# Designing a minibinder against a Parcubacteria Nudix hydrolase domain

A surface that mixes charges, greasy side chains and exposed backbone poses an awkward chemical problem: a binder must cover the nonpolar parts while replacing the hydrogen bonds that polar groups lose when water leaves. Here that surface belonged to a Nudix hydrolase domain-containing protein from the Parcubacteria group (possibly just one domain of it), and the binder had 81 residues. All structures and binding outcomes below were estimated by computation, and none was measured.

Target sequence: MRDKDNMGEELQKITRVGFLIYDPHEELVLIHKRDDKEGIASRGKWDYFGGDLKSVDLSDPEYALSRELYEELGISVNKDCIKILPSIDRHKNERMYYILFPKYRTPDFRLGEGSGFIWFSFDQALSLDTDTGLKEYLRKLKDIVKP

Starting binder: MSFLEEIAELLAEALREGGSYEIYEPDRRSKKKKKKKSKKKRRGYFIRYKRPGEKSQPLGLYITDEELEEVLELAEELEAA

Modelled complex:
């Protein structure tokens, strides 16, 4: 028995990463609007950030997360700010994270993808018209940070 | 409703209530170096809007200059309605 990829022996292979940005002091989450163009999953909908693993990630979700943070928002974050969020059934091949990041640092972002973003309270975000798994992840996050 | 229309409604609602907004470009260095030729290229804009007595709310847009103009024109039209 070899531990080639020990998390994957009886589990799904991870093929994408996703993340939410969370401000714990203001209790706001950052949600973006995906581009409304052909070939994009959940096009034109409010969604969490993320993307497929690429060959340059060498099958490493943490490399993929860092790359997606830089590509989508133009930032790097301390490892201590990166938290794992439990997966959901409809996205079994996704590693999901939430990132502690204060709203007042929004000007540090350099947007490179999507149409835009808004900071929402949990109640506002849960009311969005979307069917992307976002709400399932939001409920999990809310349970963790507002027990 | 399109994303730009959603943003325009948001701004119009804030303005109707006596609020305000400011538009910022997140990277002034790139604007100077681009010499305005990038008018059709998307870039990051931040809008900080505020209703009286409330905290300001930043939102980010990754849109072209033309799309920004459309949002602002629509917000003005919606405010006046």
């Amino acid at each position: 028995m070899r531990d080639k990829d020990n998390m994957g022996e009886e589990l799904q292979k991870i093929t994408r990463v996703g993340f939410l940005i969370y401000d714990p002091h203001e209790e706001l989450v950052l949600i973006h609007k995906r581009d409304d163009k052909e070939g994009i999953a959940s096009r034109g909908k409010w969604d969490y950030f993320g993307g497929d693993l690429k060959s340059v990630d060498l099958s490493d979700p943490e490399y993929a997360l860092s790359r997606e943070l830089y590509e989508e928002l133009g930032i790097s974050v301390n490892k201590d700010c990166i938290k794992i969020l439990p997966s959901i059934d409809r996205h079994k091949n996704e590693r999901m994270y939430y990132i502690l990041f204060p709203k007042y640092r929004t000007p540090d972002f350099r947007l490179g993808e999507g149409s835009g973003f808004i900071w929402f309270s949990f109640d506002q975000a849960l009311s969005l018209d979307t069917d992307t798994g976002l709400k399932e992840y939001l409920r999990k996050l809310k349970d963790i940070v507002k027990p | 409703m399109s994303f730009l229309e959603e943003i325009a409604e948001l701004l119009a609602e804030a303005l109707r209530e006596g609020g305000s907004y400011e538009i910022y470009e997140p990277d002034r260095r790139s604007k100077k170096k681009k010499k305005k030729k990038s008018k059709k290229k998307r870039r990051g804009y931040f809008i900080r809007y505020k209703r009286p007595g409330e905290k300001s709310q930043p939102l980010g847009l990754y849109i072209t200059d033309e799309e920004l103009e459309e949002v602002l024109e629509l917000a003005e039209e919606l405010e006046a309605a």

Each mutant was made from, and compared with, the parent sequence, meaning the best design up to that point.

## The binder's sheet and adjoining loops

The starting binder had no reliably modelled position on the target, so its residues had no assignable contacts. The first mutant, Y49F, removed a hydroxyl from strand 2. With it, the binder appeared in the prediction to underperform the parent sequence, and its placement stayed uncertain.

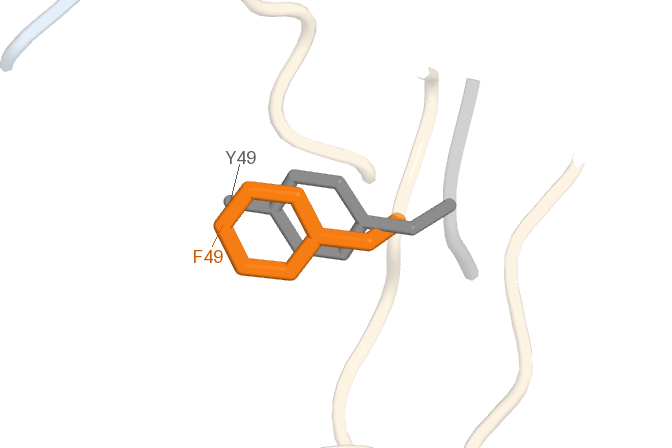
Y49F, with no target residue near enough to draw; close-ups show old side chains in gray, new ones in orange and target residues in blue. The close-ups each come from a single predicted structure, whose polar contacts are dashed; the text counts only contacts that most of the models share.

Y62P put a proline in strand 3, and this sequence was predicted to bind more loosely. Proline lacks the backbone NH used in strand pairing, but no trustworthy complex emerged to test that explanation.

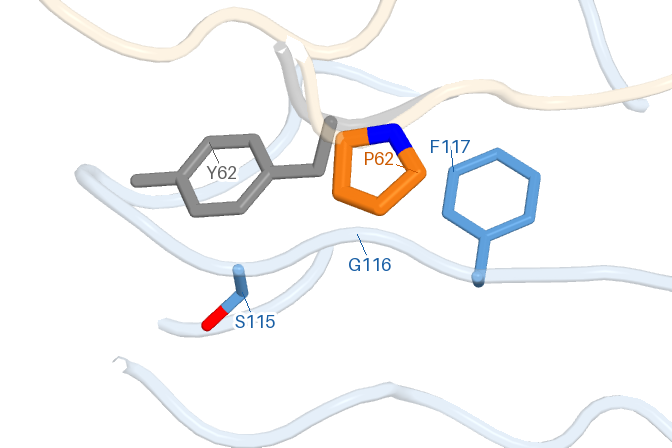
Y62P near target S115, G116 and F117, with the old binder overlaid on the new pose.

D27S+L59D+G60S removed an acid from a loop and made strand 3 more polar. Modelled binding was weaker than for the parent sequence, again without a dependable pose.

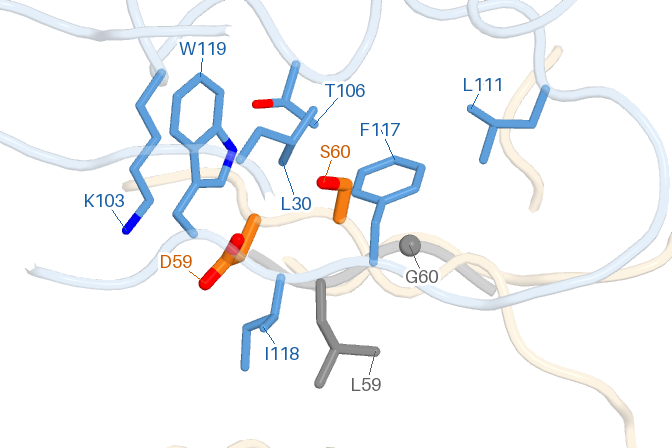
L59D and G60S near target residues including F117, I118 and W119.

R42H+P58V+L61F changed the loop before strand 2 and two positions in strand 3. This binder was expected to rank below the parent sequence, and its docking remained unresolved.

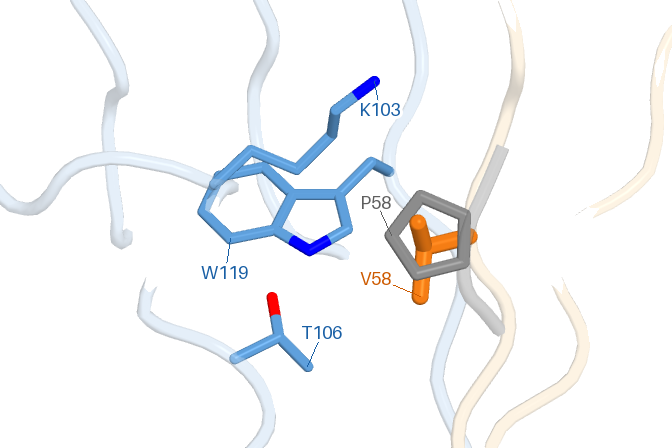
P58V beside target K103, T106 and W119.

S56I+Q57W+G60I added hydrophobic bulk in and just before strand 3. It was a predicted loss for binding, and the greasier surface found no definite place on the target.

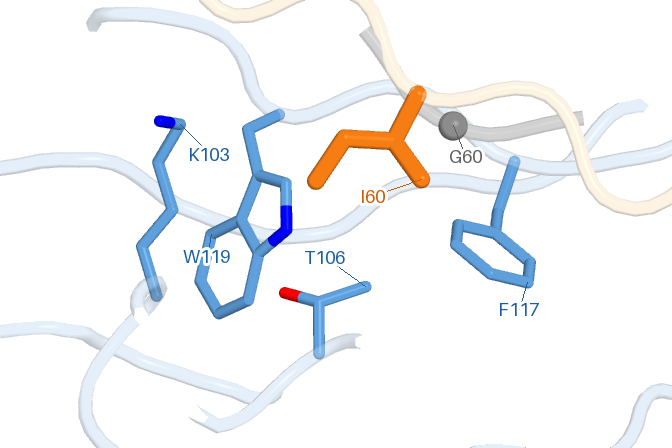
G60I near target K103, T106, F117 and W119, with the old binder overlaid on the new pose.

R42Y+F46Q+S56H altered two loop residues and made strand 2 more polar. The modelled binder appeared to do worse than the parent sequence, with no credible contacts to show why.

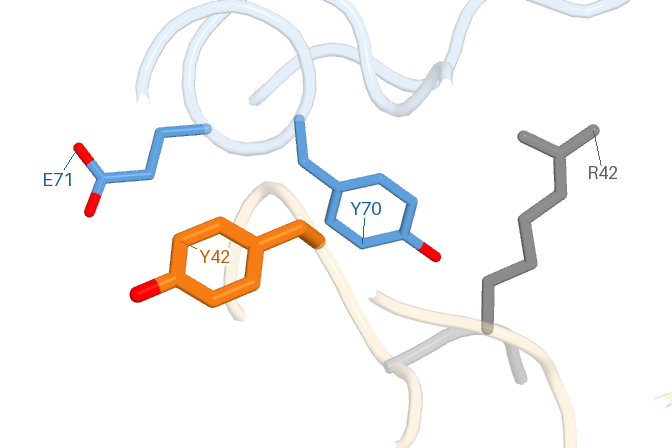
R42Y near target Y70 and E71, with the old binder overlaid on the new pose.

P58Q+G60L+L61Y rebuilt much of strand 3. This sequence was computed to hold the target more loosely, and it too lacked a convincing pose.

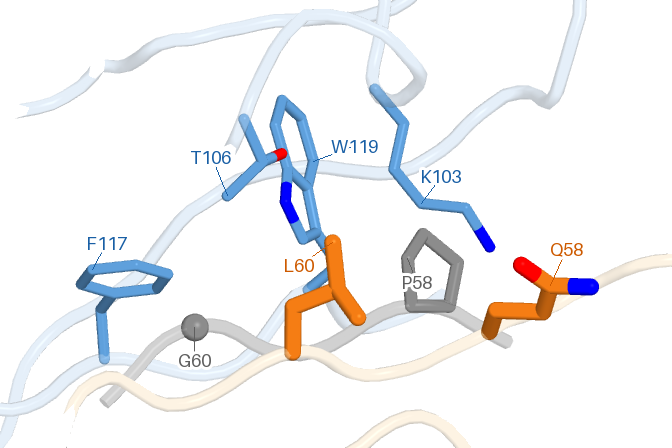
P58Q and G60L near target K103, T106, F117 and W119, with the old binder overlaid on the new pose.

L61M swapped a branched hydrophobe in strand 3 for a flexible one. Predicted binding was weaker and the complex still ill-defined. Like the preceding comparisons, this said little about any particular contact.

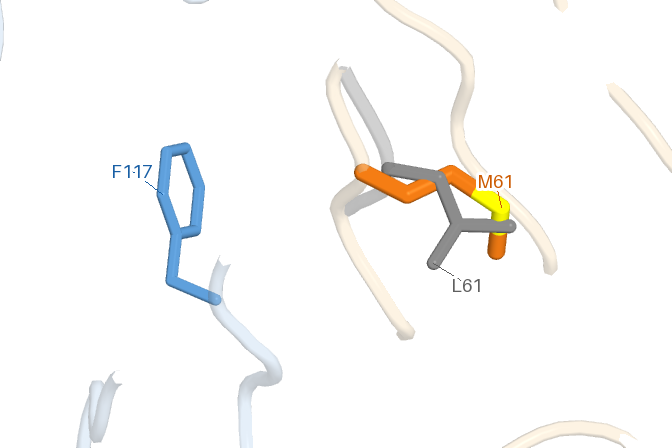
L61M near target F117, with the old binder overlaid on the new pose.

## Strand 2 and the surrounding face

G44Q gave a side chain to a strand 2 glycine that had no assignable partner. The mutant was predicted to rank above the starting binder and became the parent sequence. A defined complex now appeared, in which Q44 hydrogen-bonded to the backbone of target F109 and L111 and lay against R110 and L111. A glutamine amide can both donate and accept hydrogen bonds, which suits exposed loop backbone and probably helped fix the binder in place.

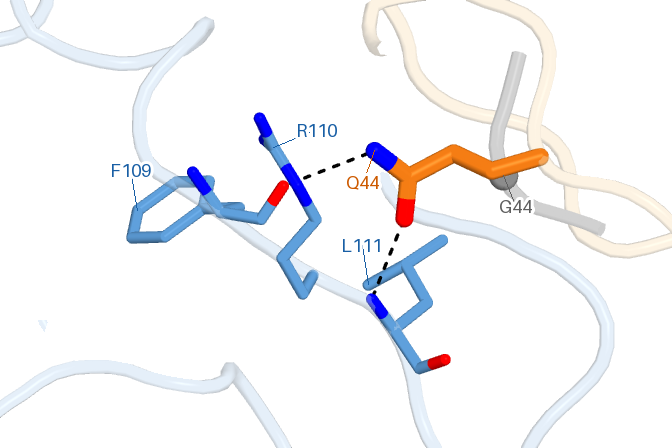
G44Q beside target F109, R110 and L111.

F3S+P26M+L59W changed three contacting residues. In helix 1, F3 had rested on target K33, W46, S115 and G116; loop residue P26 had leaned on target R110; and L59 had grazed target F117 and I118. The combination was a large predicted loss, and the defined pose vanished. Removing the F3 ring was a plausible cause, though either other replacement could have contributed.

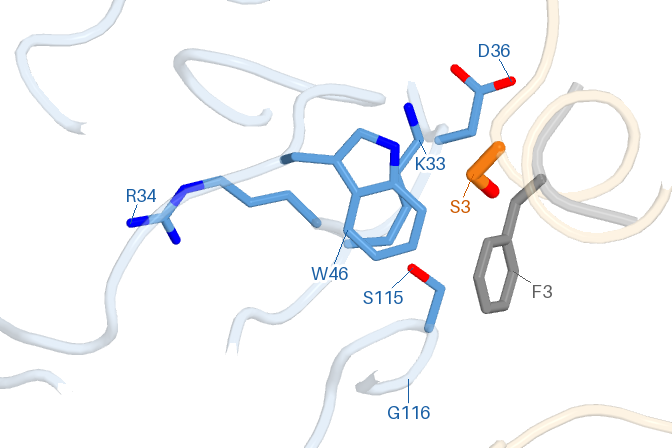
F3S with target residues including K33, W46, S115 and G116.

Next came R42N+F46L+P58L. Binder R42 had formed a salt bridge with target D35 and a hydrogen bond to the G114 backbone, while sitting near the like-charged K37. F46 had covered target T106, P107 and F117, and P58 had touched K103, T106 and W119. The mutant appeared in the model to underperform the parent sequence. N42 only brushed target E113, and L46 no longer reached F117. L58 kept proline's contacts and added a backbone hydrogen bond with W119, which apparently did not offset the other changes.

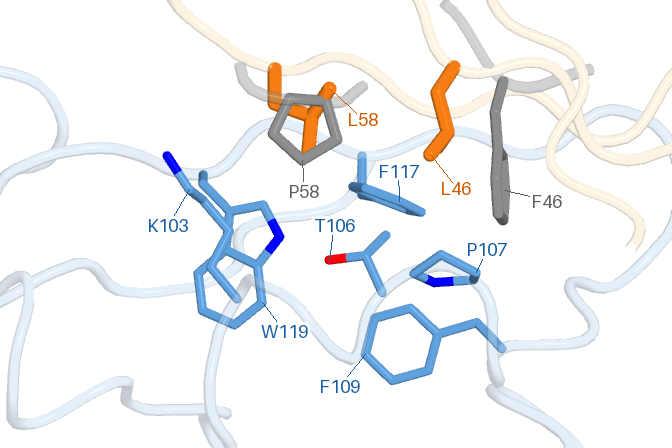
F46L and P58L with target residues including T106, P107, F117 and W119.

L61M was then tried in the Q44 background, where L61 lightly touched target L111, S115 and G116. The sequence was predicted to bind far more loosely and had no reliable pose. Such faint contacts did not explain so large a drop.

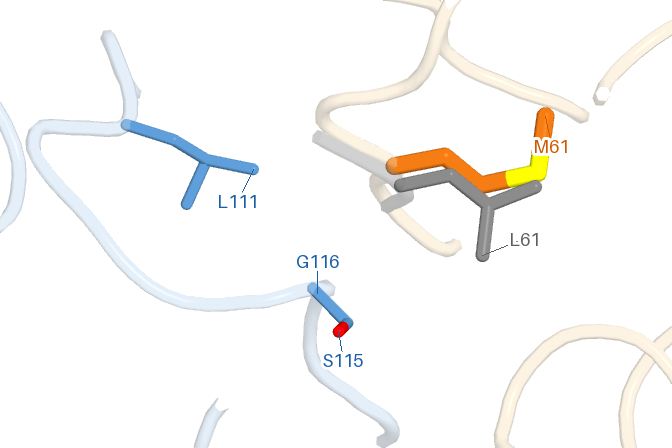
L61M beside target L111, S115 and G116.

R42K+Q44R+F46K replaced the arginine paired with target D35, the glutamine gripping the F109 and L111 backbone, and the ring over T106, P107 and F117. Computed binding was much weaker, and the placement became uncertain. Arginine's side chain cannot accept hydrogen bonds as glutamine's does, and added positive charge near target R110 may have hurt, but the replacements were not separated.

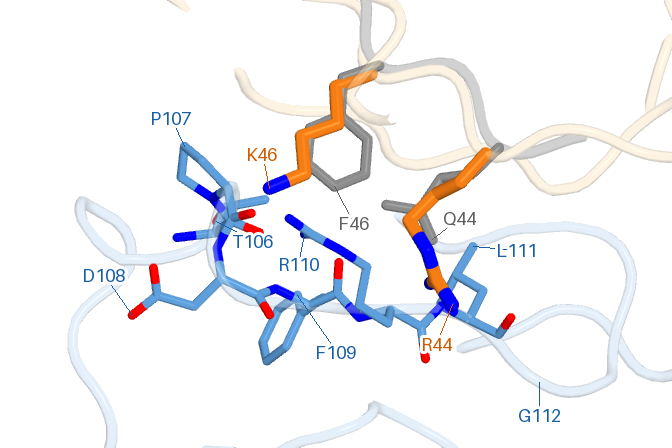
Q44R and F46K along target T106 to G112, with the mutant overlaid on the earlier design's pose.

F46N alone exchanged that same ring on target T106, P107 and F117 for a small amide. This binder was expected to rank above the parent sequence and was carried forward. N46 merely skimmed P107. Elsewhere, the backbone of binder D27 gained a hydrogen bond to target R110, while binder Y62 lost contact with G112. Less bulk may have let the binder settle differently, but the local contacts did not account for the gain.

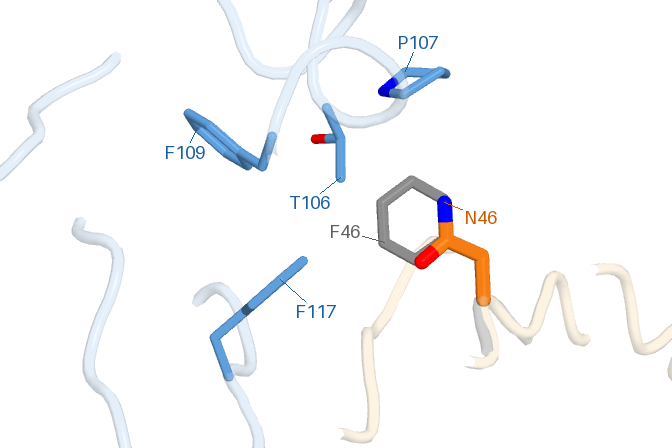
F46N with target T106, P107, F109 and F117.

## Strand 1 and the loop after it

P26E put an acid in place of the proline lying against target R110. It was a large loss for predicted binding. E26 kept that contact and even made a salt bridge with R110, but the hydrogen bond from the D27 backbone disappeared. Proline's rigidity may have held the loop in a useful shape, which an exposed charge pair could not make up for.

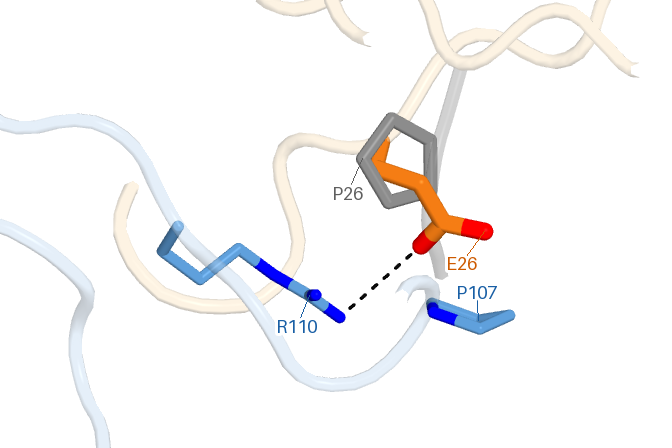
P26E beside target P107 and R110.

Y24I replaced a strand 1 tyrosine that only just reached target P107. In the prediction, the binder fell far short of the parent sequence and had no dependable pose. That slim contact did not explain the result, though the ring may have supported the binder's own structure.

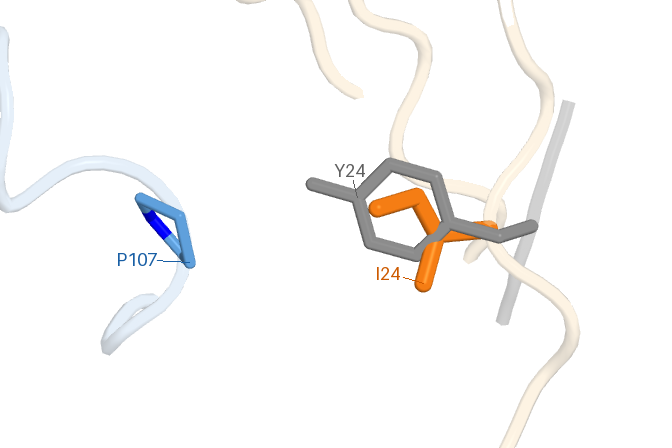
Y24I beside target P107.

## Strand 3, the N-terminus and the loops

In S2T+Y45F+P58D, binder S2 and Y45 had no consistent target partners, while P58 had sat on target K103 and T106. The sequence was predicted to bind more tightly and became the parent sequence. T2 and F45 stayed out of steady contact, whereas D58 touched T106 and formed a backbone hydrogen bond with W119. Binder Y24 now packed against P107, and D27 paired with the P107 backbone, although it also neared the like-charged D108. Binder Q57 lost a hydrogen bond to K103, and Y62 lost contact with E113.

Replacing proline frees a backbone NH, which plausibly helped strand pairing. However, L58 had made the same bond in a mutant predicted to be weaker, and D58 was never tested alone.

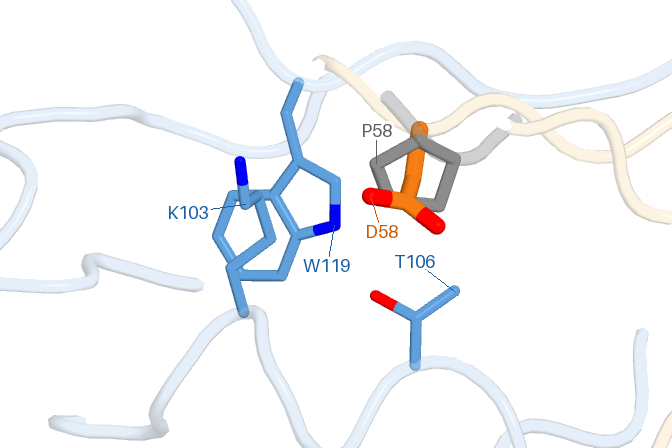
P58D with target K103, T106 and W119.

L4N+E6D+R42K changed helix 1 and the loop before strand 2. L4 had no steady partner, E6 formed a salt bridge with target K33, and R42 engaged target D35 and G114 close to K37. Predicted binding was stronger, and all three replacements were kept. N4 made no steady contact, D6 retained the K33 bridge and added packing on target W46, and K42 formed a bridge with target E113 instead of D35.

New hydrogen bonds linked binder M1, S56 and Q57 to target K33, K103 and W119, respectively. Meanwhile binder F3 left S115 and G116, and Y62 lost a backbone bond with S115. Better charge pairing may have helped, but no replacement was isolated, and K42 had also appeared in a much poorer mutant.

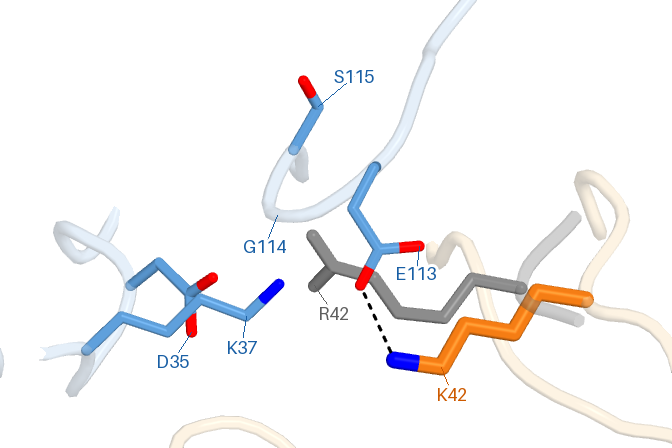
R42K with target residues including D35, K37 and E113.

P52K changed a loop proline with no lasting target contact. The mutant was expected to rank alongside the parent sequence and was not kept. K52 likewise found no partner, consistent with a position outside the interface, although binder F3 regained contact with target G116.

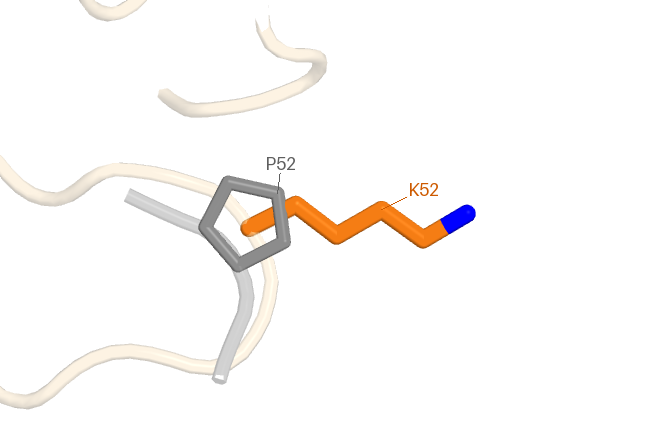
P52K, with no target residue near enough to draw.

## What this target wants

The best design combined S2T+L4N+E6D+R42K+G44Q+Y45F+F46N+P58D. It had a confidently modelled interface and was predicted to bind far better than the starting binder.

Final binder: MTFNEDIAELLAEALREGGSYEIYEPDRRSKKKKKKKSKKKKRQFNIRYKRPGEKSQDLGLYITDEELEEVLELAEELEAA

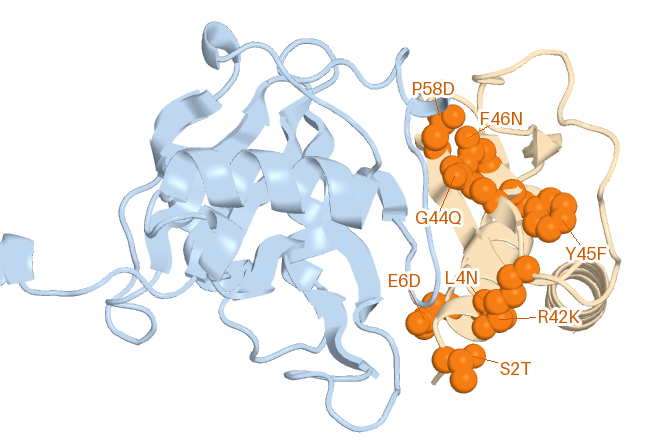
The final complex, with the target in pale blue, the binder in pale orange and side chains changed from the start as orange spheres.

The predictions favored a binder that satisfied the target's exposed backbone. The clearest case was the amide of binder Q44, bonded to target F109 and L111. Binder D27, D58 and G60 added backbone-to-backbone bonds with target P107, W119 and F117, respectively. Among the side chains tested singly, the models preferred a small amide to a ring at binder position 46, and favored keeping aromatic Y24, rigid P26 and branched L61.

With less direct evidence, they favored binder F3 on target K33 and W46, and L59 on target I118. The final model also had complementary charges: binder D6 with target K33, binder D58 with target K103, and binder K42 with target E113.

The predictions argued against trading the proline at binder position 26 for a salt bridge, introducing positive charges at 44 and 46 together, and assuming that a residue with little target contact was free to change.